# Side-chain replacements in a nanobody against a DUF6465 family protein

The target was a DUF6465 family protein from Bacillota: MLKTKYVVQYQGNEVDMEALVKQAKIYWKQGGHKLSELKTLDIYVKPEESAAYYSINDEEQKGRISY

The starting nanobody, numbered sequentially rather than by an antibody scheme, was: EVQLVESGGGLVQPGGSLRLSCAASGFTLGDYYMSWVRQAPGKGLEWIGRIWKSGFVLYNPSLESLVTISRDNSKNTLYLQMNSLRAEDTATYYCAREQLYDNEDTVEYVMDVWGQGTTVTVSS

The predicted pose of the binder on its target:
């Protein structure tokens, strides 16, 4: 099976996509949900803001991750 | 022996800046996830931010404009820069080493080593 890695580079810096995924999962649990209920995770990186936005389960929970 | 020692706390005027240090011994700081946490008098713990092994930093969104976390691996030291300090930033500040548990049932960081803390007082 093909193993893939997605990387964002901006002005000589690299955004750690794994860190963003883990943090979105943590926020999902903090919202009172179980990990088994997480079906989809969309991450939108905005390097100009030093932030990413996430949407879980078609906007059931969404938020901002500061970096 | 594994140890974390915070320093740099003290009295600072509102609007001031302060840099805290966290010196690590007995382990290589860059091999671990590390966090800064604070506790205001009579309050619970508040997570400030975490530096990943890669050097990537994540912040508590409510504090992102006030703090910057960095490290110097050659000195095995973690830093917290604080700017535009307010009275509500009065707290004991701790650094902590973390382990990540990430499996089908959970995703969480567990702080397995803590420093003794350094106290910051913001007062006129």
């Amino acid at each position: 099976m093909l193993k893939t890695k997605y990387v964002v580079q901006y002005q000589g810096n690299e955004v750690d996509m794994e860190a963003l995924v883990k943090q979105a999962k943590i926020y999902w649990k903090q919202g009172g949900h179980k990990l088994s209920e997480l079906k989809t995770l969309d991450i939108y990186v905005k390097p100009e803001e030093s932030a990413a936005y996430y949407s879980i389960n078609d906007e059931e929970q969404k938020g901002r991750i500061s970096y | 022996e594994v140890q974390l020692v915070e320093s740099g706390g003290g009295l600072v005027q509102p609007g001031g800046s302060l840099r805290l240090s966290c010196a690590a011994s007995g382990f290589t700081l860059g091999d671990y996830y590390m966090s800064w946490v604070r506790q205001a008098p009579g309050k619970g713990l508040e997570w400030i931010g975490r530096i990943w092994k890669s050097g990537f930093v994540l912040y508590n969104p409510s504090l992102e404009s006030l703090v910057t976390i960095s490290r110097d691996n050659s000195k095995n030291t973690l830093y917290l820069q604080m700017n535009s300090l307010r009275a509500e930033d009065t707290a004991t500040y701790y650094c902590a080493r973390e382990q990540l548990y990430d499996n089908e049932d959970t995703v969480e960081y567990v702080m397995d080593v803590w420093g003794q803390g350094t106290t910051v007082t913001v007062s006129s």

Every structure and binding outcome described here was predicted by computation, and none was measured.

## Step 1: p.Glu104Asp

The first replacement shortened Glu104, a residue in the binder's CDR3 loop that only grazed target Leu35. Against the starting design, the variant tied on predicted affinity. Asp104 made the same marginal contact, suggesting that side-chain length mattered little here. The starting sequence remained the working design.

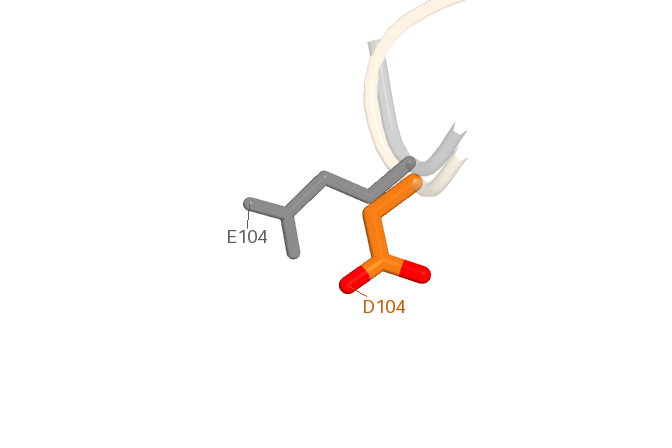
Close-up of p.Glu104Asp, with the old side chain gray and the new one orange; target residues, blue in these views, were too distant to draw. These views use one predicted model apiece and draw its polar contacts as dashes; the description keeps to bonds found in a majority of the models.

## Step 2: p.Asp105Trp

Binder Asp105, also at the fringe of target Leu35, was exchanged for a bulky tryptophan. The computed binding call was no change. Trp105 hardly reached Leu35 either, so its large ring apparently found no surface to cover. Aspartate was retained.

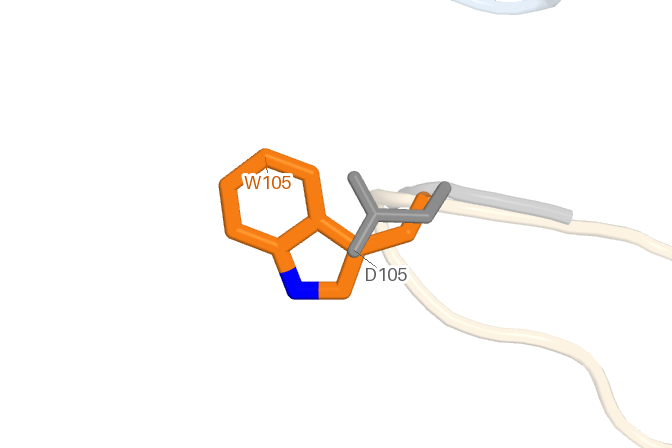
Close-up of p.Asp105Trp, with no target residue near enough to show.

## Step 3: p.Phe56Tyr

In CDR2, binder Phe56 lay against target Val15, Asp16, Ala19, Leu20 and Tyr67. Tyrosine added a hydroxyl to its ring. The binder bearing p.Phe56Tyr was predicted to underperform the working design.

Tyr56 hydrogen-bonded to target Glu14 and still touched Val15 and Asp16, but left Ala19, Leu20 and Tyr67. Binder Ser54 also lost its hydrogen bond to target Asp16. New contacts from binder Leu58 to target Tyr67 and from binder Glu108 to target Lys29 did not compensate. The hydroxyl probably drew the ring out of a largely nonpolar patch.

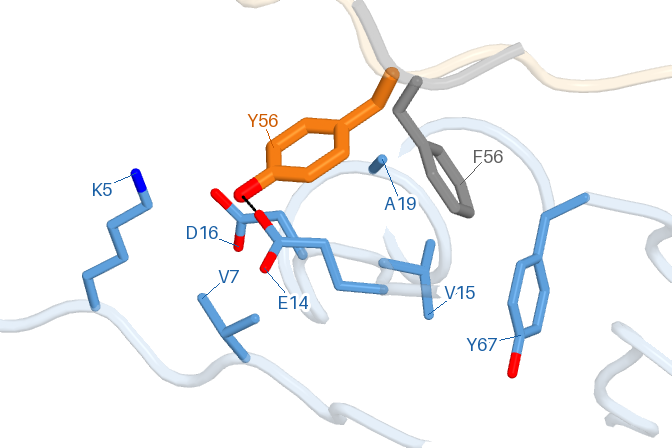
Close-up of p.Phe56Tyr near target Glu14, Val15, Asp16, Ala19 and Tyr67.

## Step 4: p.Val107Ile

Binder Val107 in CDR3 rested on target Lys25, Ile26 and Leu35, and isoleucine extended it by one carbon. Introducing p.Val107Ile was predicted to raise binding.

Ile107 kept those neighbors, reached target Lys22 and formed a backbone hydrogen bond to target Lys29. Binder Asp102 also gained a salt bridge to target Lys25. The larger side chain likely fitted this helical surface more fully, since lysine offers a hydrocarbon stem as well as a charge. Ile107 entered the working design.

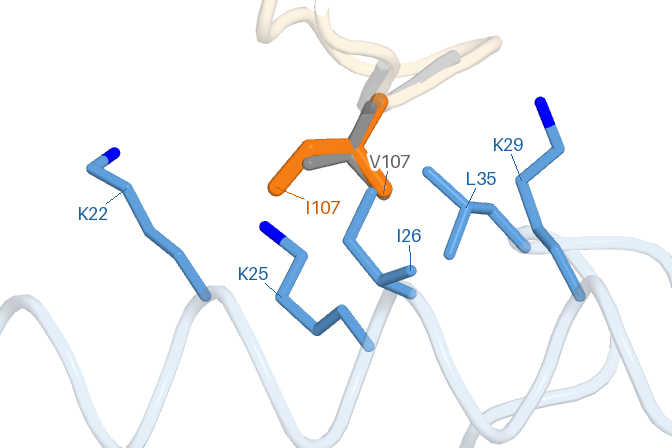
Close-up of p.Val107Ile among target Lys22, Lys25, Ile26, Lys29 and Leu35.

## Step 5: p.Glu104Ile

Binder Glu104, with its glancing contact to target Leu35, was next made hydrophobic. The replacement was modelled as affinity-neutral and was not kept. Ile104 stayed peripheral. The salt bridge from binder Asp102 to target Lys25 disappeared without evident cost, which suggested that it contributed little.

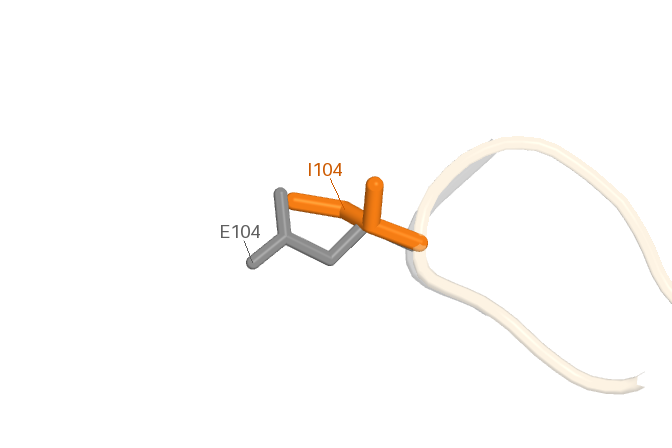
Close-up of p.Glu104Ile, with no target residue within drawing range.

## Step 6: p.Phe56Leu

Leucine replaced the ring of binder Phe56, which covered target Val15, Asp16, Ala19, Leu20 and Tyr67. Against the working design, this variant lost on predicted affinity. Leu56 held only Val15 and Tyr67, and binder Tyr59 no longer packed against target Ser66. Hydrophobicity alone seemed insufficient, as leucine lacked the ring's flat breadth.

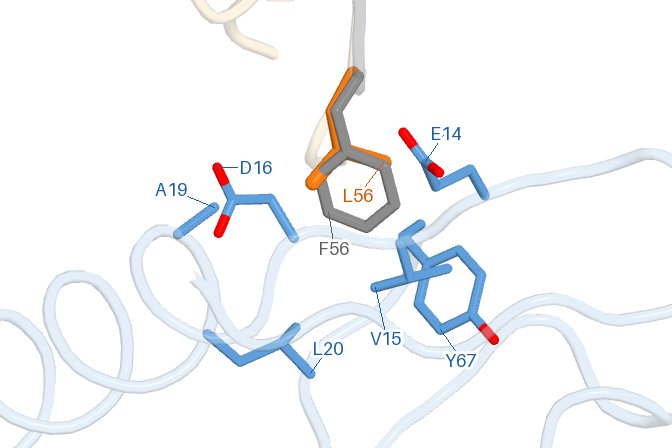
Close-up of p.Phe56Leu beside target Val15, Asp16, Ala19, Leu20 and Tyr67.

## Step 7: p.Tyr59Phe

Binder Tyr59 in CDR2 leaned on target Ser66 and Tyr67, and its backbone hydrogen-bonded to that of Ser66. Phenylalanine removed its hydroxyl. The predicted binding call was no change. Phe59 preserved all these contacts, implying that the ring and main chain did the work. The working design kept tyrosine.

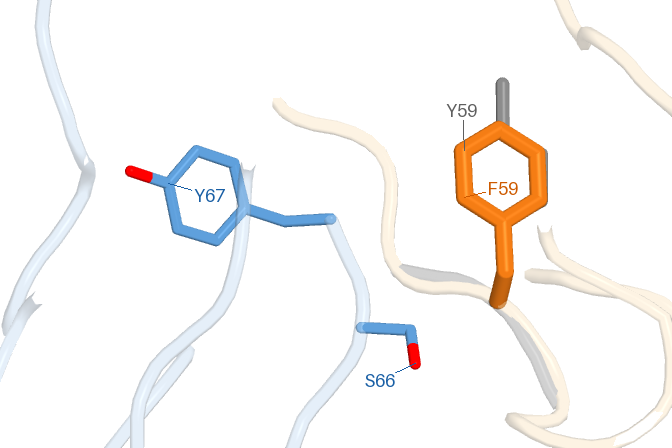
Close-up of p.Tyr59Phe alongside target Ser66 and Tyr67.

## Step 8: p.Leu58Gln

Binder Leu58 in CDR2, seated against target Ala19 and Gln23, became a polar glutamine. In the prediction, this binder fell far short of the working design. No reliable bound arrangement emerged, so new contacts could not be read. One plausible cause was the cost of burying an amide without suitable hydrogen-bond partners.

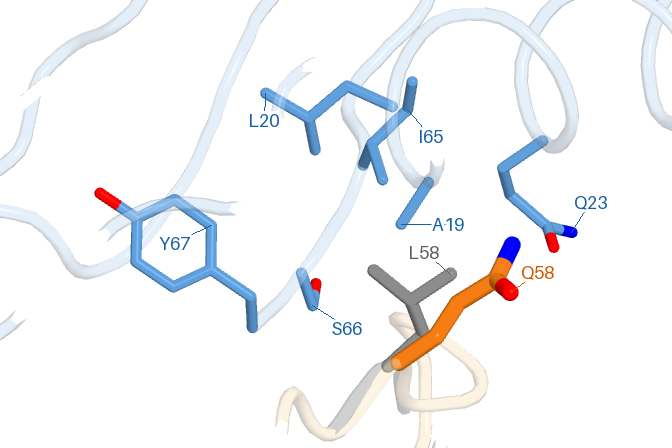
Close-up of p.Leu58Gln, laid onto the earlier design's pose, near target Ala19, Leu20, Gln23 and Ile65.

## Step 9: p.Phe56Lys

A flexible, positively charged lysine took the place of binder Phe56 on the patch around target Val15, Ala19, Leu20 and Tyr67. Introducing it was predicted to lower binding sharply. The variant could not be placed on the target with confidence. Losing the ring while bringing a charge to a mostly nonpolar surface probably imposed a double penalty.

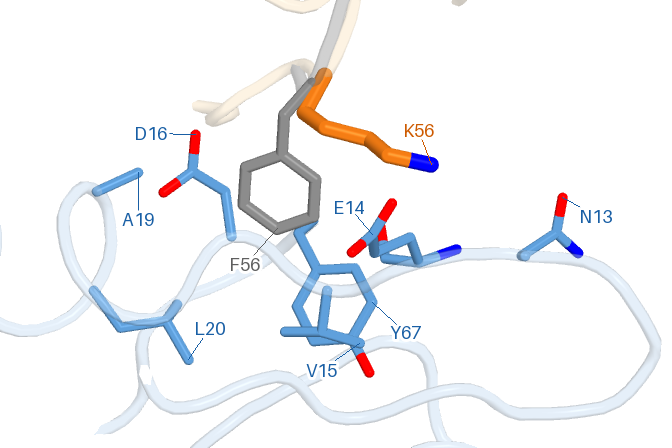
Close-up of p.Phe56Lys, superimposed on the earlier design's pose, with target Val15, Asp16, Ala19, Leu20 and Tyr67.

## Step 10: p.Phe56Ala

Alanine trimmed binder Phe56 to a methyl group over the same target patch. The replacement was modelled as affinity-reducing. Ala56 merely brushed target Asp16, and the hydrogen bond from binder Ser54 to that residue vanished. The ring thus appeared to supply packing and perhaps to steady its CDR2 neighbors.

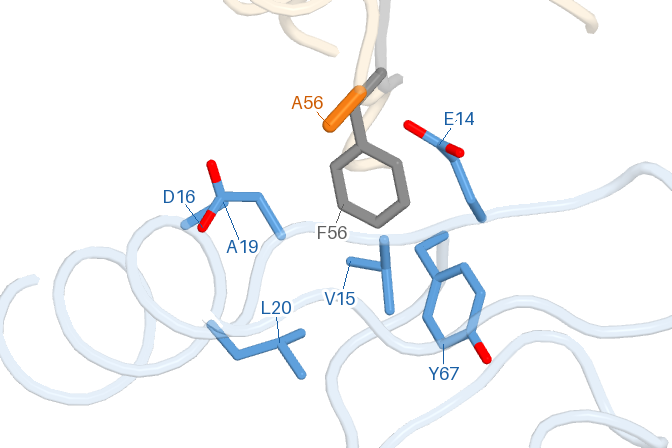
Close-up of p.Phe56Ala facing target Val15, Asp16, Ala19, Leu20 and Tyr67.

## Step 11: p.Asp102Ala

Binder Asp102 in CDR3, which formed salt bridges with target Lys22 and Lys25, was changed to alanine. Against the working design, the variant lost heavily on predicted affinity. Its position on the target was too uncertain to assign contacts. The carboxylate likely anchored the loop to this lysine-rich helix, a role that a methyl group could not fill.

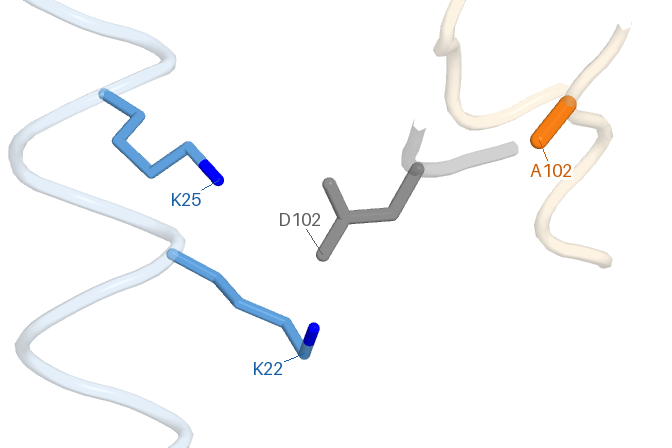
Close-up of p.Asp102Ala, overlaid on the earlier design's pose, with target Lys22 and Lys25.

## Step 12: p.Leu100Gln

Glutamine replaced binder Leu100, a CDR3 residue lying against target Lys22. The computed binding call was a large loss.

Gln100 still touched Lys22, and binder Leu58 gained contact with target Ile65. Binder Tyr59 lost its packing against target Ser66, and binder Asp102 its bridge to target Lys25. Leucine may have suited the lysine's hydrocarbon stem better, but these modest shifts did not explain the size of the drop.

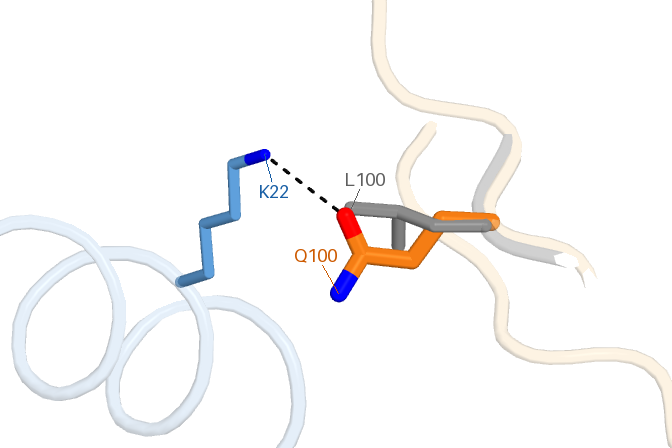
Close-up of p.Leu100Gln next to target Lys22.

## Step 13: p.Leu100Asp

Binder Leu100 was then changed to aspartate, setting a negative charge beside target Lys22. The resulting binder was predicted to underperform the working design.

Asp100 formed a salt bridge with Lys22, and binder Leu58 again reached target Ile65. However, binder Asp102 lost its bridges to target Lys22 and Lys25, and binder Thr106 lost its hydrogen bond to target Lys29. The new acid seemingly displaced an existing ion pair while giving up leucine's nonpolar contact.

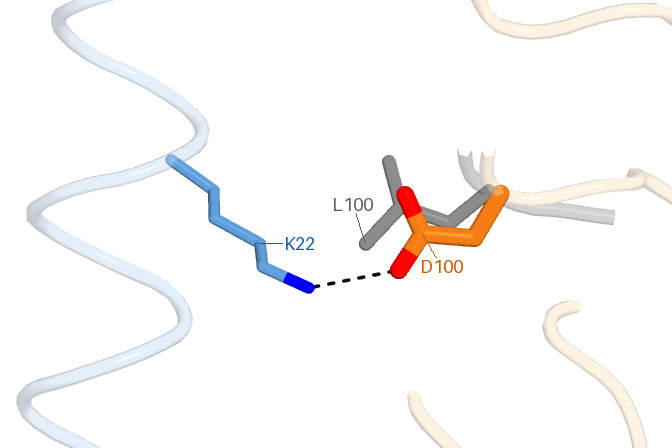
Close-up of p.Leu100Asp next to target Lys22.

## Step 14: p.Phe56Tyr

Tyrosine was tried again in place of binder Phe56, now with Ile107 present. The old ring still contacted target Val15, Asp16, Ala19, Leu20 and Tyr67. Introducing the hydroxyl was predicted to lower binding.

As in step 3, Tyr56 traded Ala19, Leu20 and Tyr67 for packing and a hydrogen bond with target Glu14, while binder Leu58 picked up target Tyr67. The links from binder Ser54 to target Asp16 and from binder Asp102 to target Lys25 broke. Again, the new hydrogen bond appeared to be worth less than the contacts surrendered.

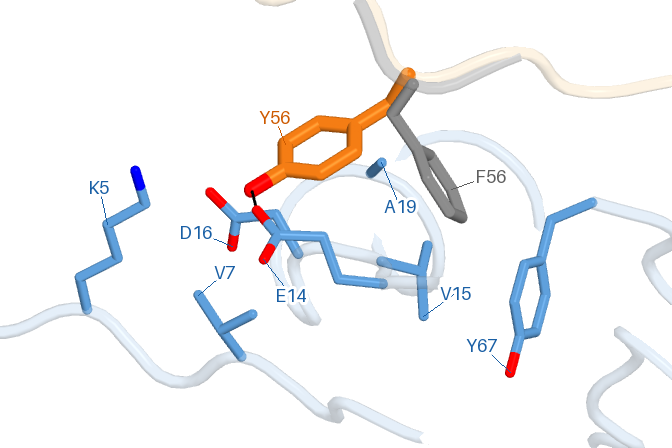
Close-up of p.Phe56Tyr with target Glu14, Val15, Asp16, Ala19 and Tyr67.

## Step 15: p.Asp105Glu

Binder Asp105, which skimmed target Leu35, was lengthened with its charge preserved. The replacement was modelled as affinity-neutral and was not adopted. Glu105 scarcely met Leu35, consistent with a position facing mostly solvent.

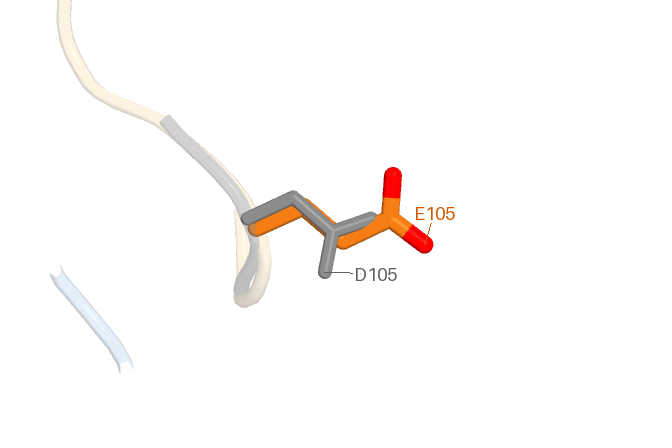
Close-up of p.Asp105Glu, with no target residue close enough to appear.

## Step 16: p.Leu58Ile

Binder Leu58, in contact with target Ala19 and Gln23, became its isomer isoleucine, which branches nearer the backbone. Against the working design, the variant won on predicted affinity.

Ile58 retained those contacts and added target Ile65, spanning the helix and a strand. Together with the glutamine result, this suggested a site that preferred nonpolar side chains and was sensitive to their shape. Ile58 joined Ile107 in the working design.

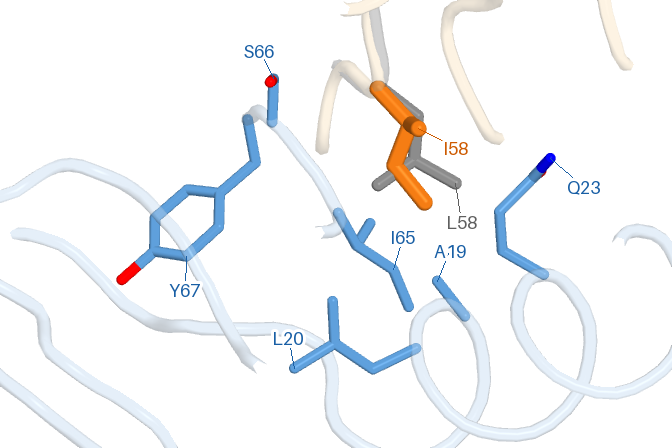
Close-up of p.Leu58Ile among target Ala19, Leu20, Gln23, Ile65, Ser66 and Tyr67.

## Step 17: p.Glu98Asp

Binder Glu98 in CDR3, which had no persistent contact with the target, was shortened to aspartate. The predicted binding call was no change. Asp98 found no partner on the target either. A hydrogen bond between binder Arg50 and target Gln23 was lost, apparently at little cost. Glutamate stayed.

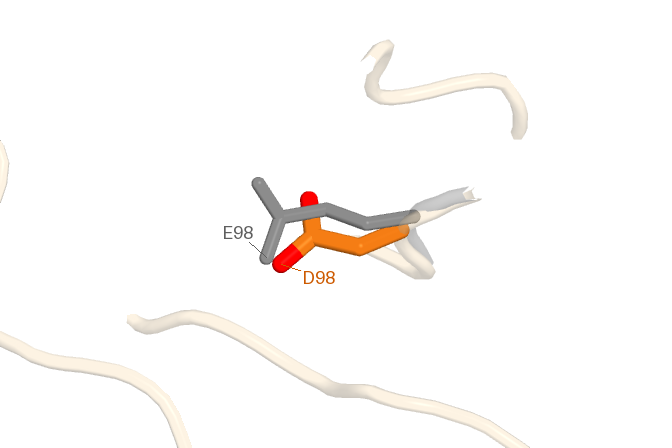
Close-up of p.Glu98Asp, with no target residue near enough to draw.

## Step 18: p.Glu108Asp

The same shortening was applied to binder Glu108, a CDR3 residue in faint contact with target Ile26. This binder was predicted to perform like the working design. Asp108 did form a salt bridge with target Lys29, but exposed ion pairs compete with water, which may explain the lack of benefit. The replacement was not carried forward.

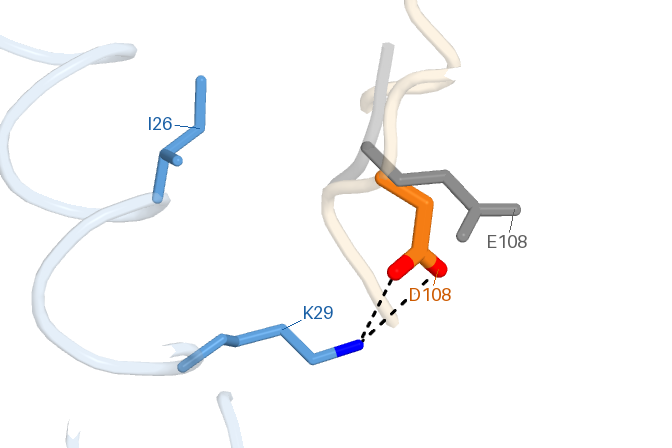
Close-up of p.Glu108Asp near target Ile26 and Lys29.

## Step 19: p.Tyr109Phe

Binder Tyr109 in CDR3 sat against target Ile26, and phenylalanine removed its hydroxyl. Introducing p.Tyr109Phe was predicted to raise binding. Phe109 touched the same residue, so the contacts alone did not explain the gain. A less polar ring may have been easier to bury beside isoleucine. The working design took up Phe109.

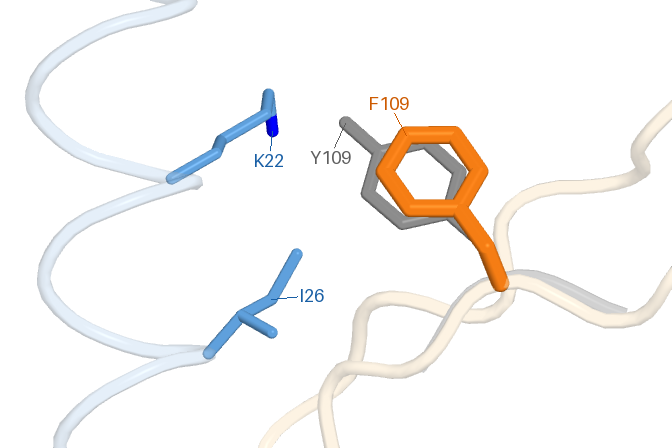
Close-up of p.Tyr109Phe beside target Lys22 and Ile26.

## The resulting design and the target's preferences

The best design combined p.Leu58Ile, p.Val107Ile and p.Tyr109Phe. It ranked far above the start in predicted binding, and its interface was modelled with confidence.

Its sequence was: EVQLVESGGGLVQPGGSLRLSCAASGFTLGDYYMSWVRQAPGKGLEWIGRIWKSGFVIYNPSLESLVTISRDNSKNTLYLQMNSLRAEDTATYYCAREQLYDNEDTIEFVMDVWGQGTTVTVSS

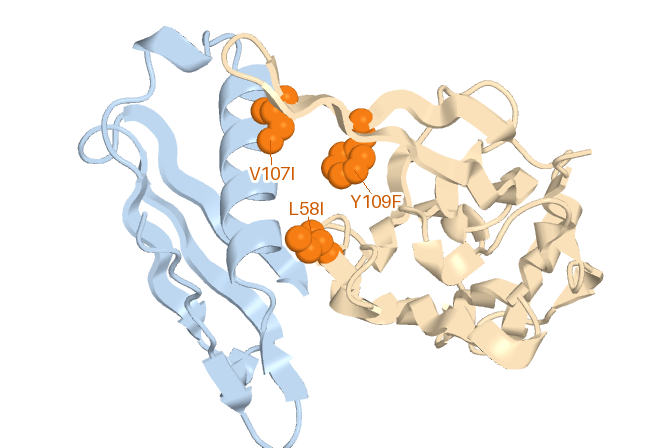
The whole final complex, with the target pale blue, the binder pale orange and the side chains that differ from the start as orange spheres.

In the binder's CDR2, the predictions favored closely fitted nonpolar side chains. Phenylalanine at 56 suited the patch around target Val15, Ala19, Leu20 and Tyr67, and isoleucine at 58 suited target Ala19, Gln23 and Ile65. Either tyrosine or phenylalanine served at 59, where the backbone paired with target Ser66. Binder Arg50, Trp52, Ser54 and framework Glu64 also contacted the target but were never varied.

In CDR3, the predictions favored leucine at 100 and aspartate at 102 around target Lys22, isoleucine at 107 against target Lys22, Lys25, Ile26 and Leu35, and phenylalanine at 109 on target Ile26. Binder Thr106, also untested, hydrogen-bonded to target Lys29. The replacements tried at binder positions 98, 104, 105 and 108 made little difference.

The choices to avoid, on these predictions, were a smaller, hydroxylated or charged side chain at binder position 56, a polar one at 58 or 100, and removal of the acid at 102. A new hydrogen bond or salt bridge was a poor trade when it came at the expense of a well-fitted nonpolar side chain.